Scientist: What surface of the target does this nanobody cover? The target is a phospholipase C/D domain-containing protein from Terrisporobacter.

Target sequence: MPGTYAHYAFGKKVLEQVDDEVSKIISKNIDLFFIGLHGPDIFFYYKPILYHNPTNKLGHSIHYEKANIFFEKSINIIKKSNDKEKSLAYAFGFLCHFMLDSECHPYINKTTKYENLSHTEIESEFDKLLINKEGKNPFSVDLTTHINADSTLAEVISPFFDTDTSKITRALKSMKFYNSIFNTPNKISRFIIFSGLKISALYNKLHGIFFNLDENPRCKNICLNIENLYDCSINKAANILEDFYTSIKNNSPLPQRLNRNFE

Starting nanobody: QVQLVESGGGVVQPGRSLRLSCAASGFTLGRHRMGWYRQAPGKQRELVASITGTRGKTNYADSVKGRFTISRDNSKNTMYLQMNSLKPEDTAVYYCAKTLLYSPEEVEYWGQGTQVTVSS

Colleague: A mostly helical patch, running from target K12 to I30 through a short loop, plus a neighboring helix from N235 to E242. Numbering is sequential along each chain, with no antibody scheme. All structures and binding effects here are computed predictions, not experimental findings.

Scientist: Take the start as our baseline. Binder N59, in CDR2, lies against target D20 and hydrogen-bonds to it. Is N59K enhancing, neutral or detrimental for affinity?

Colleague: Detrimental, by prediction. The variant has no reliable modelled pose, so contacts cannot explain why lysine fares poorly beside an acid.

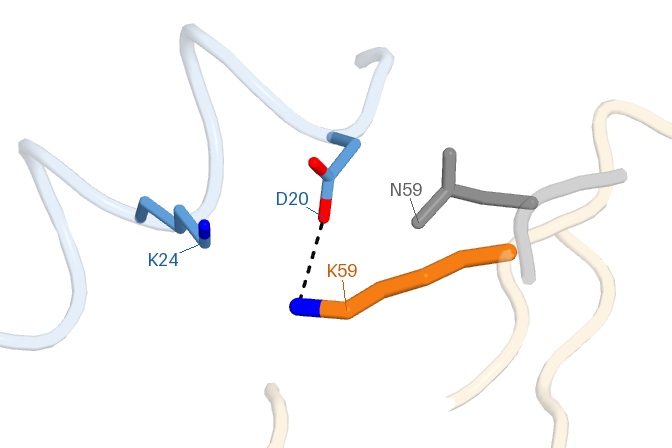
Binder N59K beside target D20 and K24, with the old side chain gray, the new one orange and target residues blue. Each close-up shows one of several predicted models, with close polar atoms joined by dashes; some don't hold up in repeat predictions, and the text doesn't count them.

Scientist: Binder R31 in CDR1 grazes target E16 and Q17, while Y102 in CDR3 rests on target D20 and K24. Is R31E+Y102T an upgrade or a downgrade?

Colleague: A large predicted upgrade, and the new baseline. E31 still only grazes the same pair, but T102 sits against target I30 and F34. Binder L101 gains contact with target E16 and a backbone hydrogen bond to S27, which binder P104 also meets. Binder R33 stops leaning on E16, and L100 leaves K12 and E16. The smaller threonine may let CDR3 resettle, though neither substitution can be credited alone.

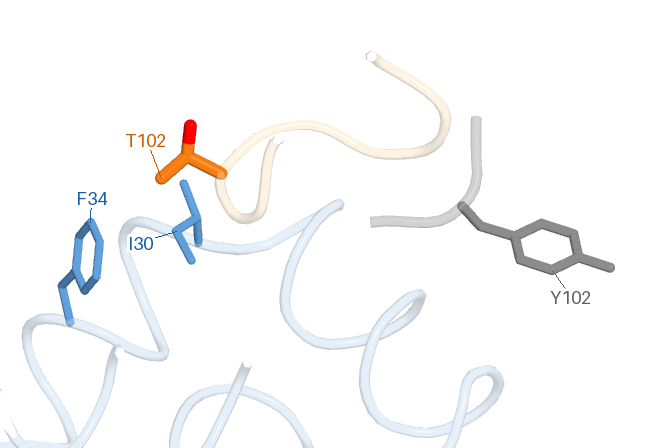
Y102T with target I30 and F34, the old binder laid onto the new pose.

Scientist: Binder E31 has just that glancing contact with target E16 and Q17. Would you tag E31K as better, worse or a tie?

Colleague: Worse, in the prediction. Lysine touches them just as lightly, so contacts offer no explanation. Positive charge may be unwelcome at this position.

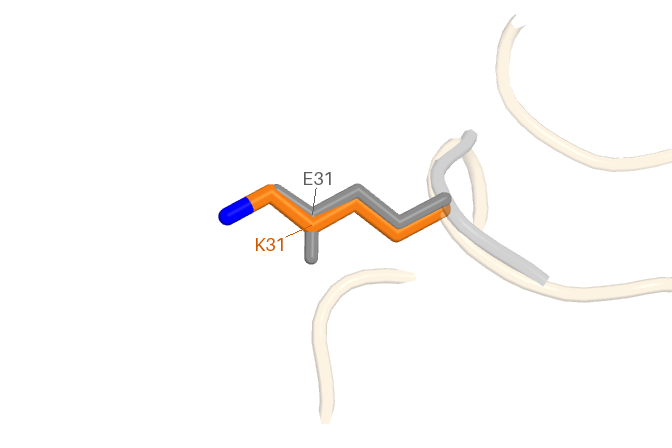
E31K, with no target residue close enough to be drawn.

Scientist: Binder N59 still touches and hydrogen-bonds to target D20. Does N59Y retain less affinity than the baseline?

Colleague: No, it is predicted to hold more, and it is carried forward. Y59 lies against D20 without the hydrogen bond. Binder L100 gains target L15, while L101 loses its E16 contact and S27 hydrogen bond, and T102 loses I30. The ring's broad face may make up for the lost bonds.

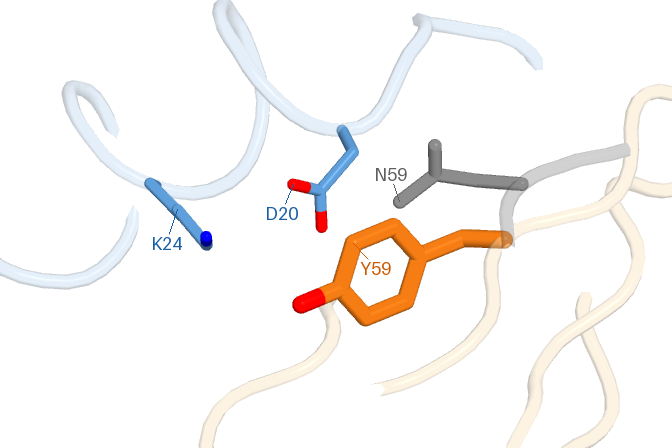
N59Y with target D20 and K24.

Scientist: Binder G53, in CDR2, uses its backbone to hydrogen-bond to target Q17 and the backbone of E16. How does G53T compare with the baseline?

Colleague: Its predicted affinity falls far short, and no dependable pose emerges. Such a close backbone approach probably needs glycine's small size or its conformational freedom, and branched threonine offers neither.

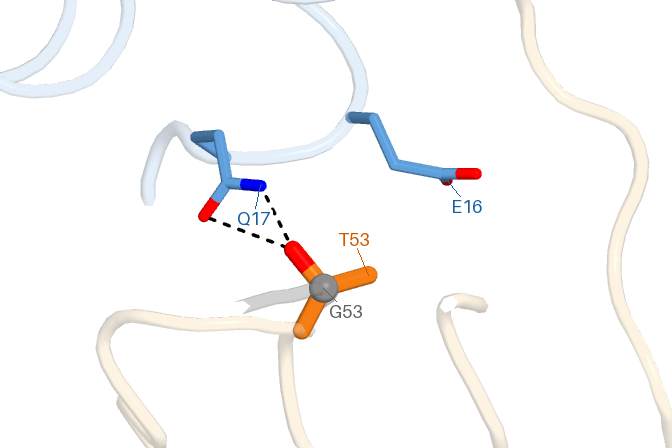
G53T with target E16 and Q17.

Scientist: Consider Y59V, replacing the binder ring that lies on target D20. Worth it?

Colleague: Probably not; binding is predicted to fall sharply. The binder cannot be placed with confidence. Valine may do poorly because it has neither tyrosine's reach nor a polar group for this charged surface.

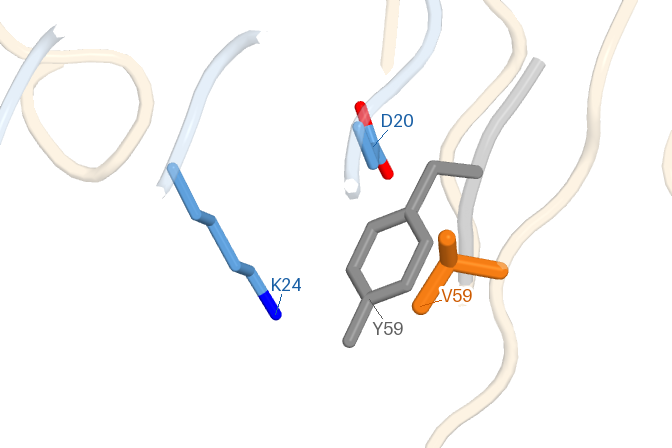
Y59V with target D20 and K24.

Scientist: Binder R33, in CDR1, hydrogen-bonds to the backbone of target L15 and V18, rests on E16, and bonds to E16 through its own backbone. Binder T54 bonds to target N235 and, through its backbone, to Q17. How would you classify R33F+T54Q?

Colleague: Strongly detrimental to predicted affinity, with no trustworthy pose. Phenylalanine cannot donate arginine's side-chain hydrogen bonds, a plausible cause, but the longer side chain at 54 could also contribute.

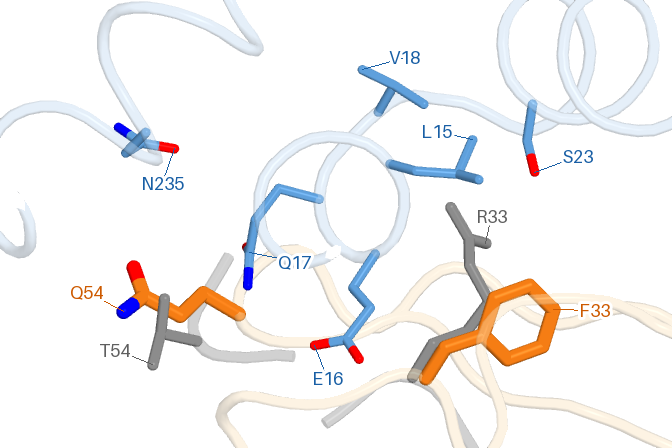
R33F+T54Q with target L15, E16, Q17, V18, S23 and N235.

Scientist: Binder H32 touches and hydrogen-bonds to target E16, which binder T99 only brushes. Is H32Y+T99E an upgrade or a downgrade?

Colleague: A predicted downgrade. Y32 keeps the contact but loses the bond, and E99 finds no steady partner. Binder T54 gains a bond to target Q17 as G53 loses one; L101 regains E16 and its S27 bond, while L100 loses L15. The missing histidine bond or a new acid near E16 could be responsible.

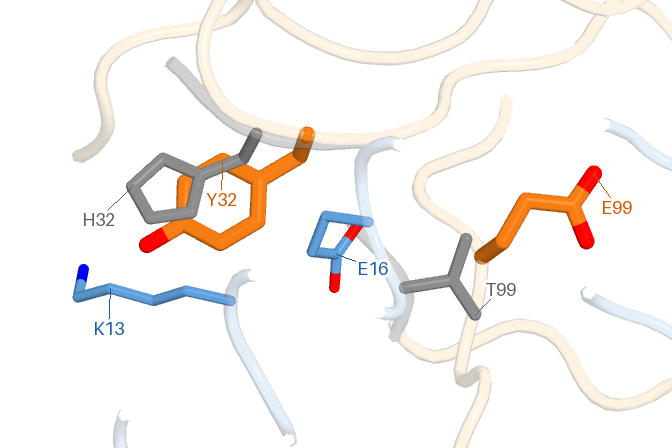
H32Y+T99E with target K13 and E16.

Scientist: In the binder's CDR3, L100 lies against target K12, L15 and E16, and E106 skims S27 and I30. Tag L100M+E106L: better, worse or tie?

Colleague: Worse, as computed. M100 meets the same residues, and L106 settles against S27. The contacts show no obvious cause, and the two effects cannot be separated.

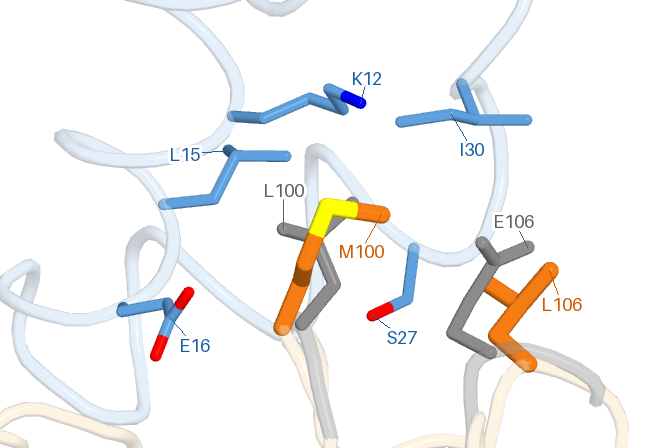
L100M+E106L with target K12, L15, E16, S27 and I30.

Scientist: E106F alone replaces that binder glutamate at the edge of target S27 and I30. Does it retain less affinity than the baseline?

Colleague: No, it is expected to hold more, and it becomes the baseline. F106 rests on both S27 and I30. An aromatic ring probably covers the hydrophobic isoleucine better than a carboxylate, which prefers to stay in water.

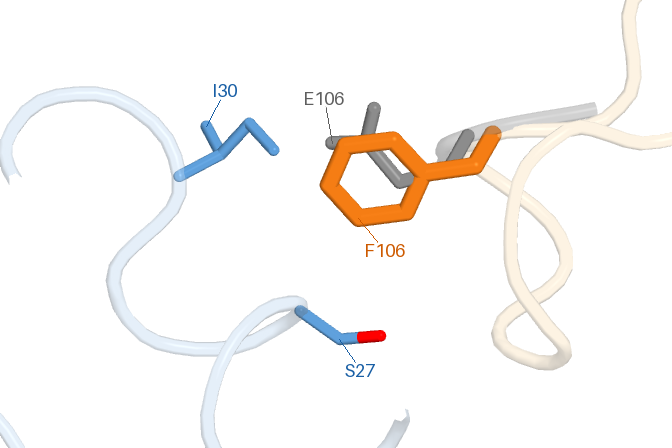
E106F with target S27 and I30.

Scientist: Binder R33 still engages target E16 and the backbone of L15 and V18. How does R33T compare with the baseline?

Colleague: It falls far short in predicted affinity, and its pose is uncertain. This variant isolates position 33. Threonine can hydrogen-bond, but is probably too short to reach the backbone carbonyls that arginine bridges.

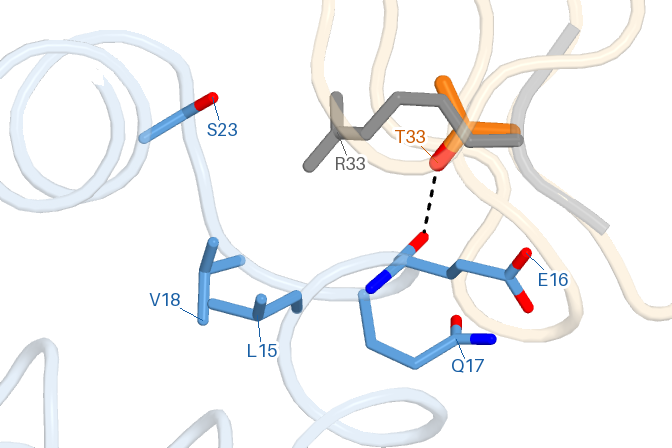
R33T with target L15, E16, Q17, V18 and S23.

Scientist: Binder S103 lightly touches target S27, and binder E105 has no lasting target contact. Is S103D+E105R worth it?

Colleague: Probably, yes. A gain in binding is predicted, and both substitutions join the baseline. D103 remains at the fringe of S27, while R105 hydrogen-bonds to that residue's backbone. Arginine's reach may help secure CDR3, but the gain belongs to the pair.

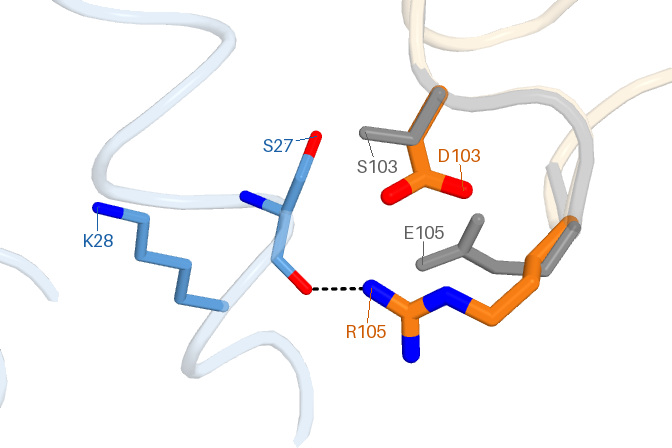
S103D+E105R with target S27 and K28.

Scientist: R33N puts an amide where the binder's arginine meets target L15, E16 and V18. Enhancing, neutral or detrimental?

Colleague: Strongly detrimental, by prediction. N33 still touches E16 and bonds to it through its own backbone, but the bonds to L15 and V18 disappear. So do baseline hydrogen bonds from binder Y59 to target K24 and from binder T102 to target S23. That suggests arginine helps seat the other loops too.

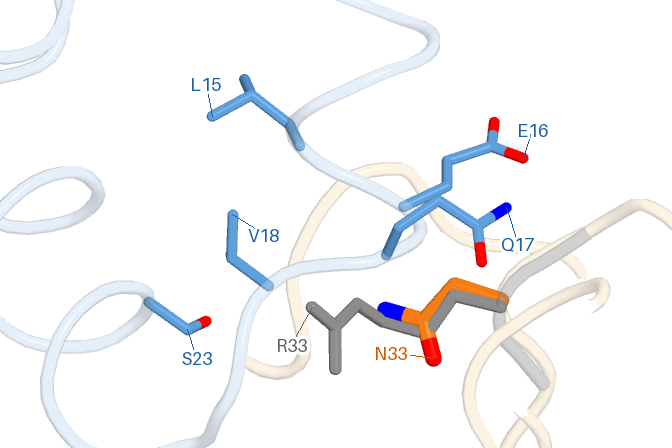
R33N with target L15, E16, Q17, V18 and S23.

Scientist: E31S+R33W changes that same arginine along with binder E31, which grazes target E16 and Q17. Upgrade or downgrade?

Colleague: A large predicted downgrade, without a reliable pose. Tryptophan is large but lacks arginine's flexible reach and multiple donors. That would fit the other variants at 33, although E31S may share the blame.

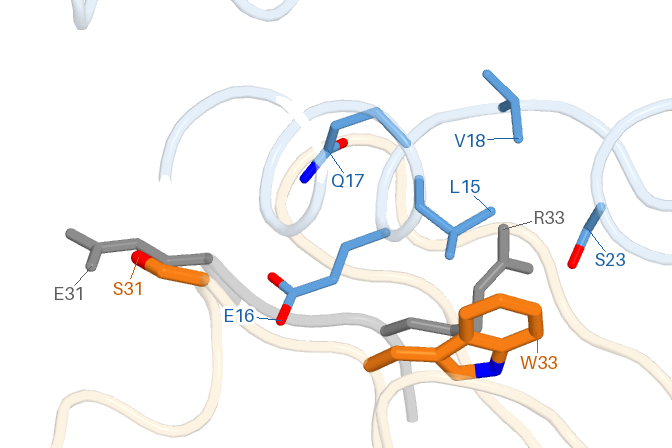
E31S+R33W with target L15, E16, Q17, V18 and S23.

Scientist: E31T+Y59T changes the lightly engaged binder E31 and also Y59, which lies on target D20 and bonds to K24. Better, worse or tie?

Colleague: A predicted tie, so the baseline stays. T31 makes a backbone hydrogen bond to target Q17, while T59 keeps the D20 contact without the K24 bond. A gain and a loss may cancel, or threonine's hydroxyl may suit this polar spot better than the similarly shaped valine does.

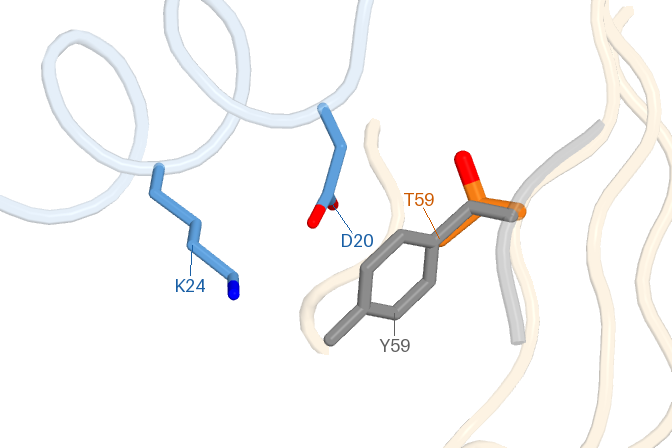
Y59T with target D20 and K24.

Scientist: Binder R55 lies along target Q17, N235 and A238, hydrogen-bonds to Q17 and N239, and forms a salt bridge with E242. Binder L101 nestles against target L15, S23 and S27. Does R55N+L101Y retain less affinity than the baseline?

Colleague: Yes, far less by prediction, and its placement is unresolved. Asparagine lacks the length and charge for arginine's network, and tyrosine may crowd the leucine's site. Either could account for the loss.

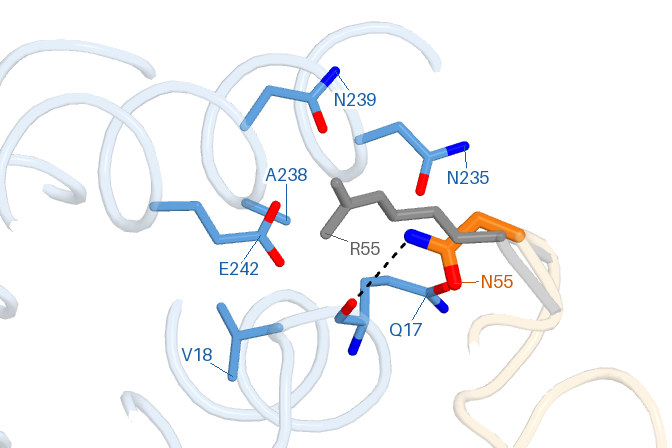
R55N with target Q17, V18, N235, A238, N239 and E242.

Scientist: Which design ranks best overall?

Colleague: The one carrying R31E+N59Y+Y102T+S103D+E105R+E106F. It is predicted to bind far better than the start, with a confidently modelled interface.

Its sequence: QVQLVESGGGVVQPGRSLRLSCAASGFTLGEHRMGWYRQAPGKQRELVASITGTRGKTYYADSVKGRFTISRDNSKNTMYLQMNSLKPEDTAVYYCAKTLLTDPRFVEYWGQGTQVTVSS

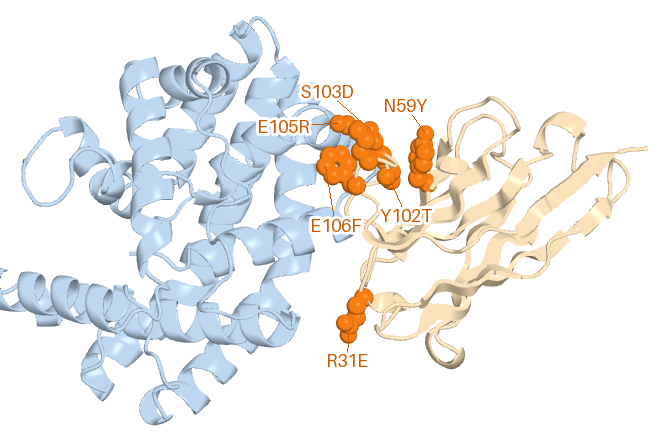
The whole final complex, target pale blue and binder pale orange, with side chains that differ from the start as orange spheres.

Scientist: So what does this target want from a binder?

Colleague: The predictions favor hydrogen bonds to the target backbone from L15 to V18. The clearest preferences are arginine at binder position 33, apparently for its long reach and donors, and glycine at 53 for a close approach. Binder H32 bonds to target E16, R55 spans Q17 to E242, and leucines 100 and 101 cover L15. Keeping these is favored, though the evidence comes from paired substitutions.

At binder 59, tyrosine is favored over asparagine beside target D20 and K24, with threonine tolerated alongside E31T. At 106, phenylalanine suits target S27 and I30. Binder E31 with T102, and D103 with R105, are favored as pairs; in the final model, T102 bonds to target S23 and R105 to the backbone of S27.

The predictions argue against shorter or aromatic side chains at binder 33, threonine at 53, lysine at 31 or 59, and valine at 59. A nearby target acid is not reason enough to add a positive charge.